Researcher: The target is the acyl carrier protein from Mycobacteriaceae.

Target sequence: MDETQSNSNLPEGTQPAGAPAPRPDLTVAEMREWLRKAVATATSQSPDAIDETTPLIELGLSSRDAVAMASDIEDLTGVTLTATVLFRHPTIESLATVIIEGEPEPPSTDDEDWSRTAT

Starting minibinder: PNFVFQFRSKRFGLRLRVYQSRRGNIYTYYIYDKDGNMMDEVDFEAKSYERAIRMAKDYILVILEKRKLQ

Here is the predicted structure of the unmutated complex.
Amino acid sequence: MDETQSNSNLPEGTQPAGAPAPRPDLTVAEMREWLRKAVATATSQSPDAIDETTPLIELGLSSRDAVAMASDIEDLTGVTLTATVLFRHPTIESLATVIIEGEPEPPSTDDEDWSRTAT
Amino acid sequence: PNFVFQFRSKRFGLRLRVYQSRRGNIYTYYIYDKDGNMMDEVDFEAKSYERAIRMAKDYILVILEKRKLQ
Repeated sequence: MDETQSNSNLPEGTQPAGAPAPRPDLTVAEMREWLRKAVATATSQSPDAIDETTPLIELGLSSRDAVAMASDIEDLTGVTLTATVLFRHPTIESLATVIIEGEPEPPSTDDEDWSRTAT
Repeated sequence: PNFVFQFRSKRFGLRLRVYQSRRGNIYTYYIYDKDGNMMDEVDFEAKSYERAIRMAKDYILVILEKRKLQ
């Protein structure tokens, strides 16, 4: 019998809304491999040609593809990546480590650099 | 295009107009400078409006940072 259900009844005080847990078996090495393949696909290169210590913008990754990749990572891991995190950890090696071992600071969705204009 | 949302940034001197596809999962962003010239056009697939807006803001930060690295 699987007893994992006994802890799922805890109410609202246990988890913030909307943040799924990462896969329990996803490692830094697996994240690096995923990133290498994603960058290779986005740049039309062989994964073997991708240097994990070179900044993403120097590997030929477009600004559009960098943002799309961050969204895919959030879907895979539940970890929200922002432009700030990508610039602080700009290589596959460093980014994979931060995703798996450290949680990036959540983005401020209340930043008022942008205001909505009425019709 | 179904909806048009417009955002303005005084800090960056830009306006962002957002269009949503008929099916609702593709968002197209038109980015204009303060003189009204189109600077860029990009689209993303996004699971929600809030996610799409976050992606658009991050995209702008990425392109601005790349220009600083020339």

Modeller: All structures and binding effects here come from computation, not measurement.

Researcher: What does D43Q+E50H+L61R do to the binder?

Modeller: It is predicted to bind much worse. In the parent, D43's backbone hydrogen-bonds to target R64, helix residue L61 rests against target A83, and E50 has no lasting contact. The variant has no reliable pose. Arginine may suit the small, nonpolar alanine poorly, but the three effects cannot be separated.

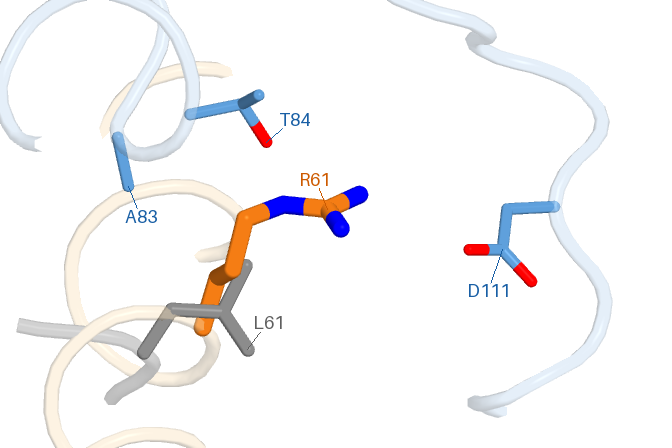
L61R overlaid on the parent's pose near target A83, T84 and D111, with the old side chain gray, the new one orange and target residues blue. These views use one predicted model apiece and draw its polar contacts as dashes; the text follows the consensus of the predictions, so the two can differ.

Researcher: And Y59E?

Modeller: That is expected to hurt badly. From the binder's helix, Y59 lies against target S63, R64 and V67. With glutamate the complex becomes uncertain, suggesting that a possible charge pair with R64 cannot replace the ring's broad packing.

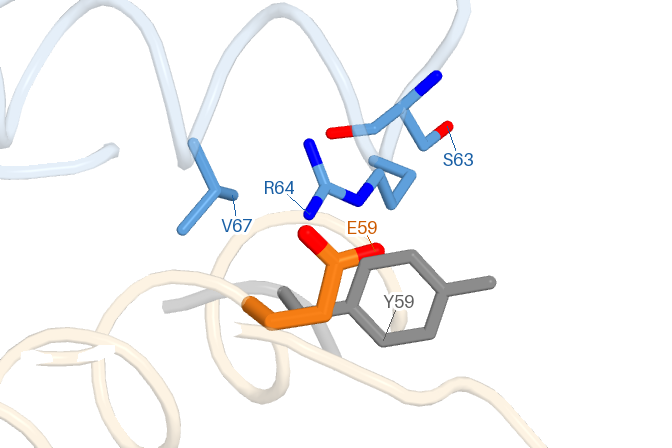
Y59E overlaid on the parent's pose, with target S63, R64 and V67.

Researcher: How about L14F+F44I+K57V?

Modeller: This variant is predicted to be very harmful. The parent's strand residue F44 covers target R64, V67 and A68, while K57 leans on target W114 and L14 grazes it. No dependable placement emerges. Isoleucine and valine may lack the reach of the side chains they replace.

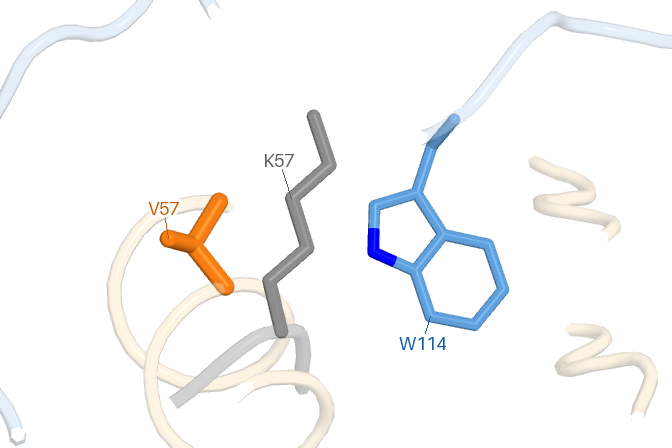
K57V overlaid on the parent's pose, beside target W114.

Researcher: What happens with L16F+D43K+R51M?

Modeller: Binding is predicted to be far worse. The parent's R51, on the helix, hydrogen-bonds to target S71 and forms salt bridges with target E74 and D75. L16 only brushes target W114, and D43 binds through its backbone. Methionine cannot supply R51's polar bonds, but with no clear pose, any of the three could be responsible.

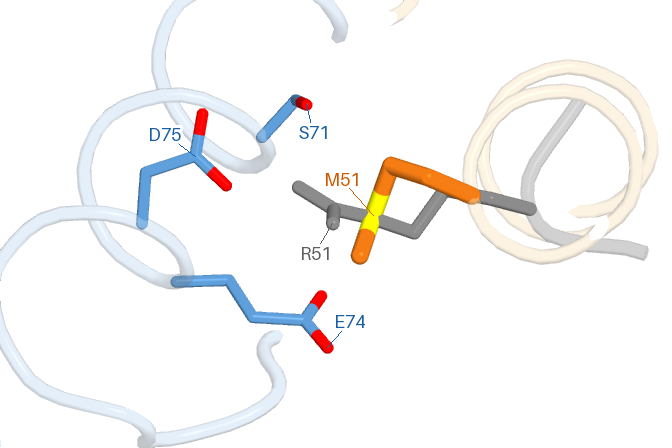
R51M overlaid on the parent's pose, with target S71, E74 and D75.

Researcher: What about E65G?

Modeller: It is expected to hurt greatly. E65 lies against target F87, and the variant finds no convincing pose. Glycine removes that side chain and tends to destabilize helices, either of which could explain the loss.

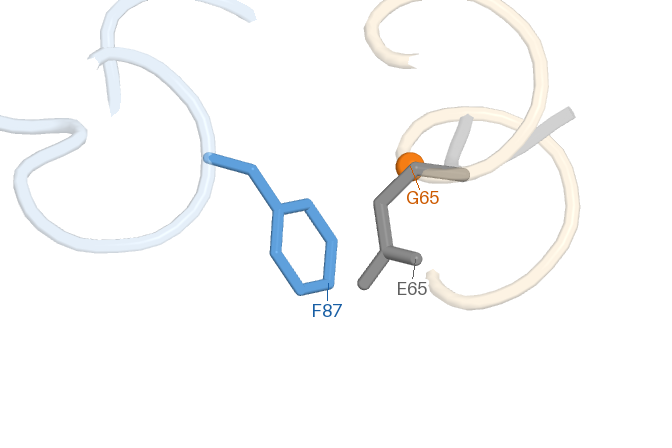
E65G beside target F87.

Researcher: And F12Y+R51L+K66A?

Modeller: Together they are predicted to be very harmful. In the parent, loop residue F12 touches target W114 and helix residue K66 touches target I57. The variant adds a hydroxyl, removes R51's polar group and shortens position 66. Its placement is too uncertain to show which matters.

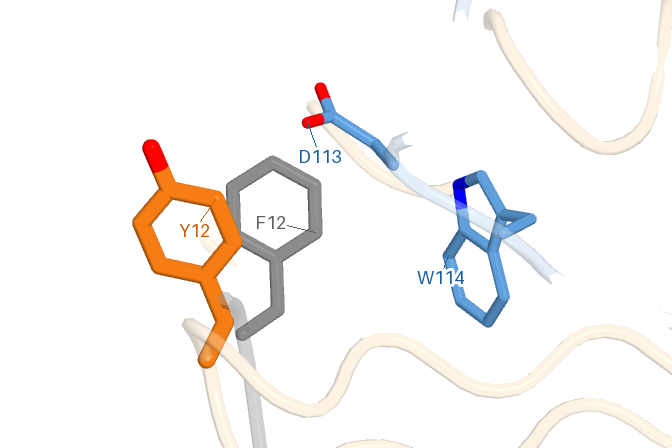
F12Y overlaid on the parent's pose, near target D113 and W114.

Researcher: How does S9P+Y59S+K66E fare?

Modeller: It is predicted to bind far worse, with no trustworthy pose. The parent's S9 hydrogen-bonds to the backbone of target D113 and touches target W114. Proline may distort that strand, serine gives up Y59's ring, and glutamate puts an acid near target I57. None is isolated here.

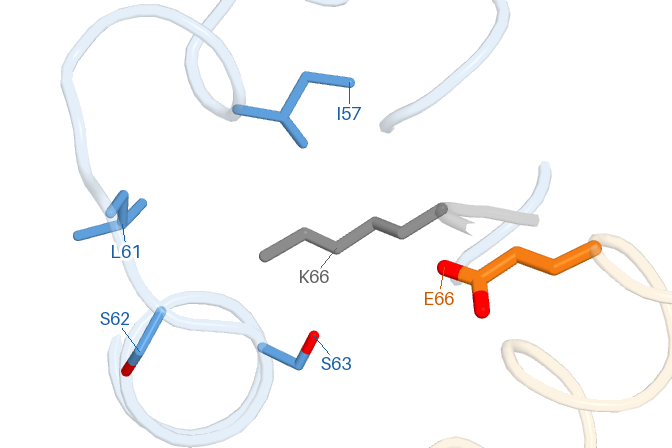
K66E overlaid on the parent's pose, with target I57, L61, S62 and S63.

Researcher: What does I60R do?

Modeller: It is expected to hurt. Helix residue I60 sits against target W114, whereas arginine forms salt bridges with target D111 and E112. The binder moves, and despite some new packing, Q6 and R8 lose their backbone bonds to target T117 and S115. The charge pairs apparently do not repay those losses.

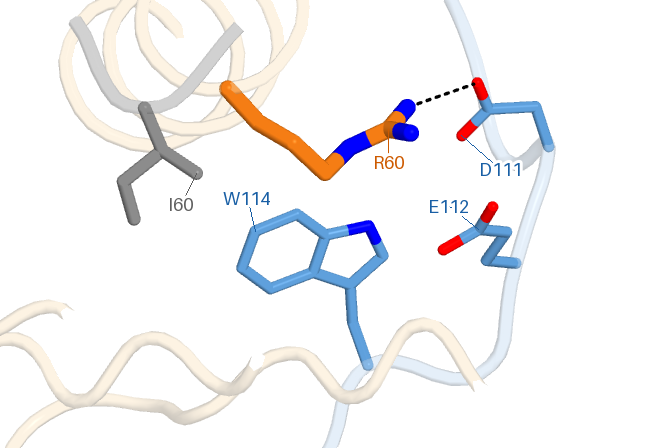
I60R with target D111, E112 and W114.

Researcher: And F44E+Y49D+K57L?

Modeller: A much worse binder is predicted, without a settled pose. The parent's Y49 scarcely meets target R116, while F44 and K57 pack against target helix residues and W114, respectively. Putting an acid where F44 covers nonpolar V67 and A68 is a plausible cause, though unproven.

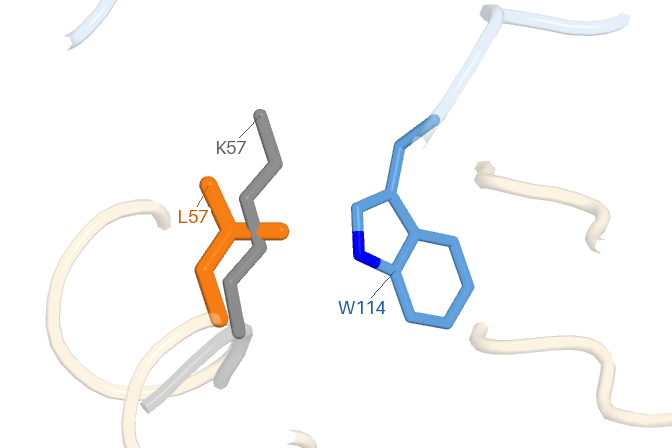
K57L overlaid on the parent's pose, beside target W114.

Researcher: What about R54Y?

Modeller: That is predicted to be severely harmful. Helix residue R54 forms a salt bridge with target E74, and the variant has no reliable placement. The lost charge may matter, as may the fit of a bulky, rigid ring.

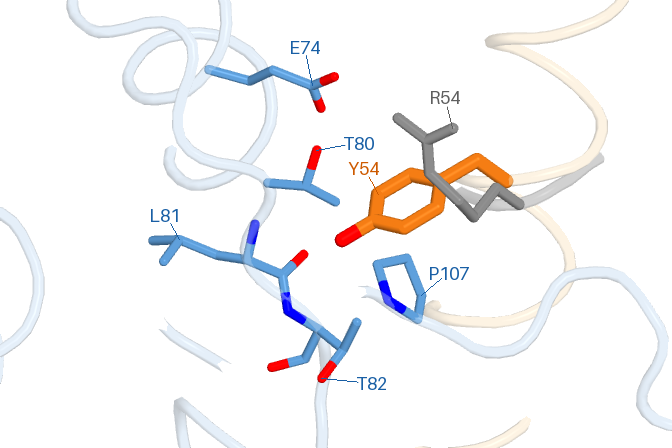
R54Y overlaid on the parent's pose, with target E74, T80, L81, T82 and P107.

Researcher: How about R11H+R54H+K66L?

Modeller: The combination is predicted to be harmless, leaving the parent in place. In the loop, H11 trades a salt bridge with target D113 for a backbone hydrogen bond. H54 gives up target E74 and bonds to the backbone of target L81, so that salt bridge is not indispensable here. L66 keeps target I57 and adds F87, which binder L69 now touches too.

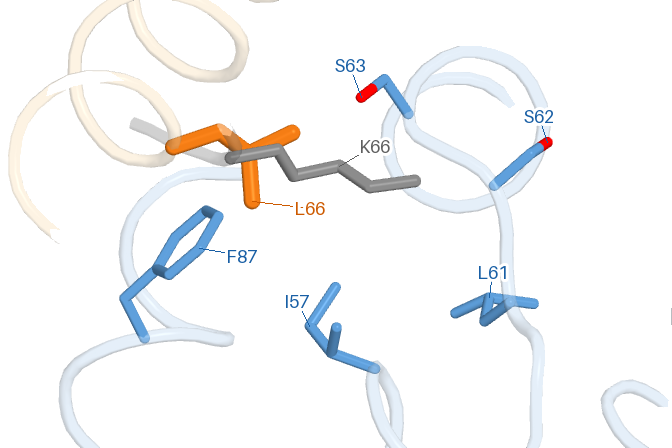
K66L within the triple variant, with target I57, L61, S62, S63 and F87.

Researcher: And K66L alone?

Modeller: It is expected to help, and becomes the parent. Where lysine touches target I57, leucine settles against target F87. A nonpolar side chain probably suits this greasy patch better. By comparison, the two histidines together seem to cancel this gain.

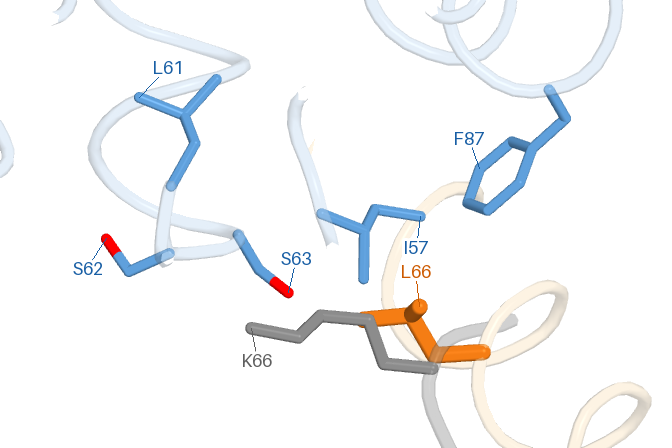
K66L alone, with target I57, L61, S62, S63 and F87.

Researcher: What does Q6E+R8T+L14E do?

Modeller: It is predicted to bind much better, and all three are carried forward. The binder's first strand slides two residues along the target's terminal strand. Position 6 switches its backbone pairing from target T117 to S115, and position 8 from S115 to D113. Binder F5 moves from target R116 onto W114, while F7 and S9 gain target E112. Position 14 loses its faint touch on W114. The new alignment may explain the gain, but no single replacement can be credited.

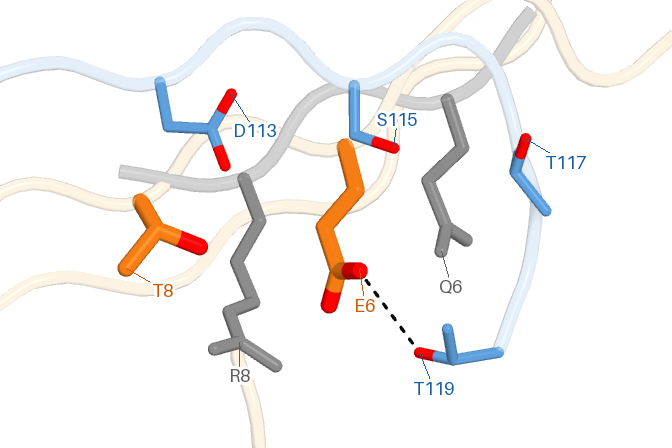
Q6E and R8T, with the old binder overlaid on the new pose, beside target D113, S115, T117 and T119.

Researcher: What about R51K?

Modeller: It is predicted to be harmless, with no gain, so R51 stays. Lysine keeps the hydrogen bond to target S71 and the salt bridge with D75. The bridge to E74 disappears at no apparent cost.

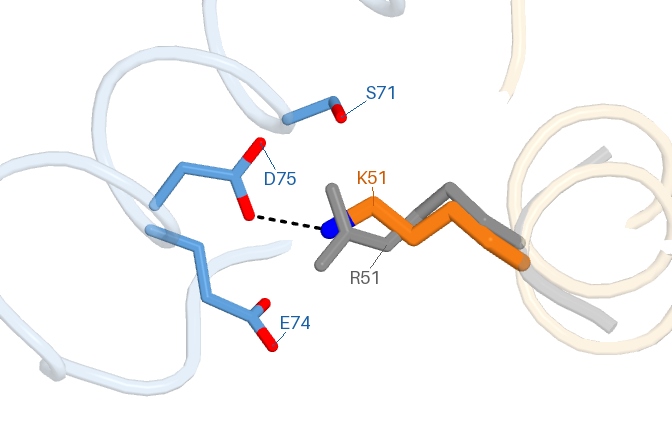
R51K with target S71, E74 and D75.

Researcher: And F5S+K57A+E65K?

Modeller: Those are expected to hurt. Positions 5 and 57 both leave target W114: serine bonds to the backbone of target T117, and alanine just skims R116. K65 still touches target F87. The binder shifts, and E6 and T8 lose their backbone pairing. Although binder L64 reaches W114, losing the original packing may loosen the strand.

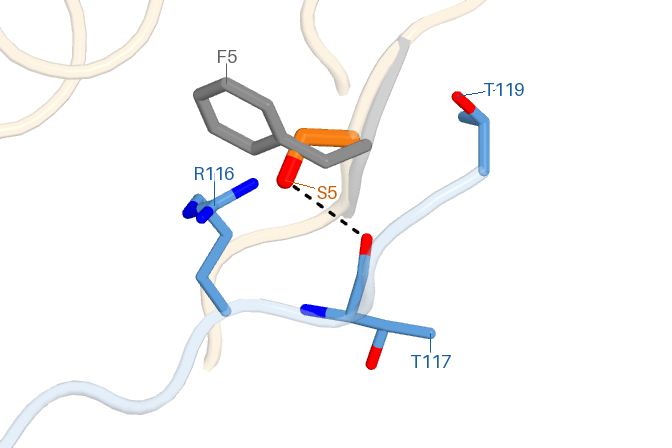
F5S, with the old binder overlaid on the new pose, near target R116, T117 and T119.

Researcher: How does D58H fare?

Modeller: It is predicted to bind far worse. Helix residue D58 nestles against target V67, T82 and A83, hydrogen-bonding to A83's backbone. Histidine keeps V67 but turns toward target A70, S71 and E74, bonding to E74. The binder is displaced, gaining target T119 while F5 loses W114 and E6 loses S115. The ring probably cannot fit where the smaller aspartate does.

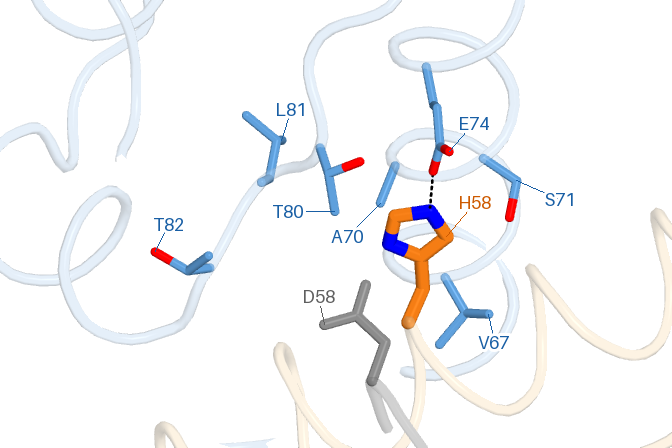
D58H with target V67, A70, S71, E74, T80, L81 and T82.

Researcher: And R51H?

Modeller: It is expected to be harmless but no better, so the parent stays. Histidine keeps the hydrogen bond to target S71 without either salt bridge. Binder S9 loses its bond to target E112, and M55 leaves S71. Positive charge at 51 therefore seems optional.

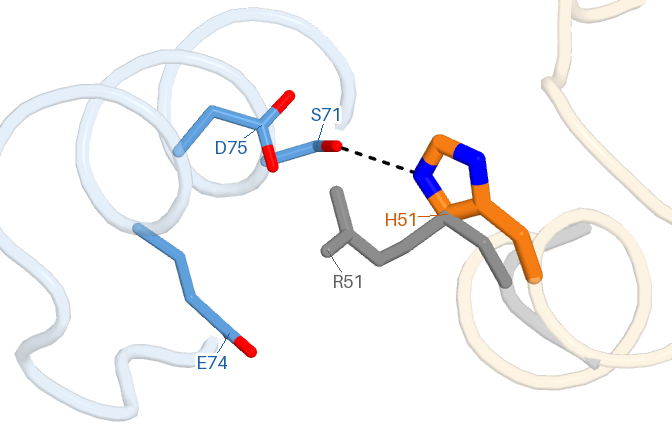
R51H with target S71, E74 and D75.

Researcher: Which design is best overall?

Modeller: The one carrying Q6E+R8T+L14E+K66L, which is predicted to bind far better than the start, with a confidently modelled interface.

Its sequence: PNFVFEFTSKRFGERLRVYQSRRGNIYTYYIYDKDGNMMDEVDFEAKSYERAIRMAKDYILVILELRKLQ

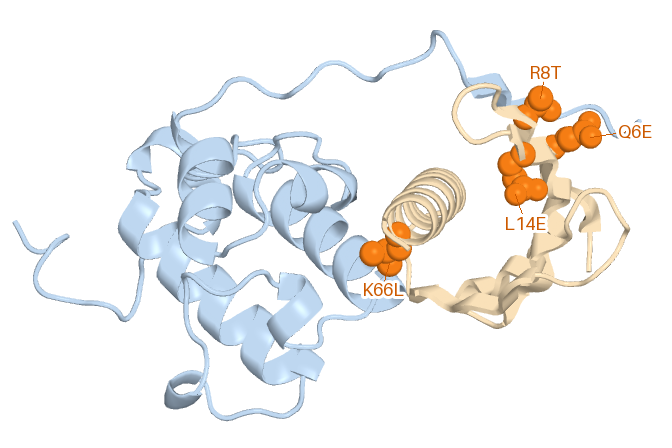
The final complex, with the target pale blue, the binder pale orange and side chains that differ from the start as orange spheres.

Researcher: What does this target want from a binder?

Modeller: The predictions favor a strand that pairs, through binder positions 6, 8 and 10, with target S115, D113 and D111. Target W114 is best surrounded by aromatic or long aliphatic groups, here F5, F7, K57, I60 and L61.

Against the target's helices, they favor an aromatic Y59 over R64 and V67, with F44 alongside, and a compact D58 bonded to A83's backbone. Leucine at 66 suits target I57 and F87, with V62, E65 and L69 also packing on F87. Position 51 appears to need a hydrogen-bonding partner for target S71, and arginine, lysine or histidine all serve.

They disfavor glutamate at 59, glycine at 65, tyrosine at 54, histidine at 58 and arginine at 60. New polar contacts seem a poor trade when they cost strand pairing or packing on W114.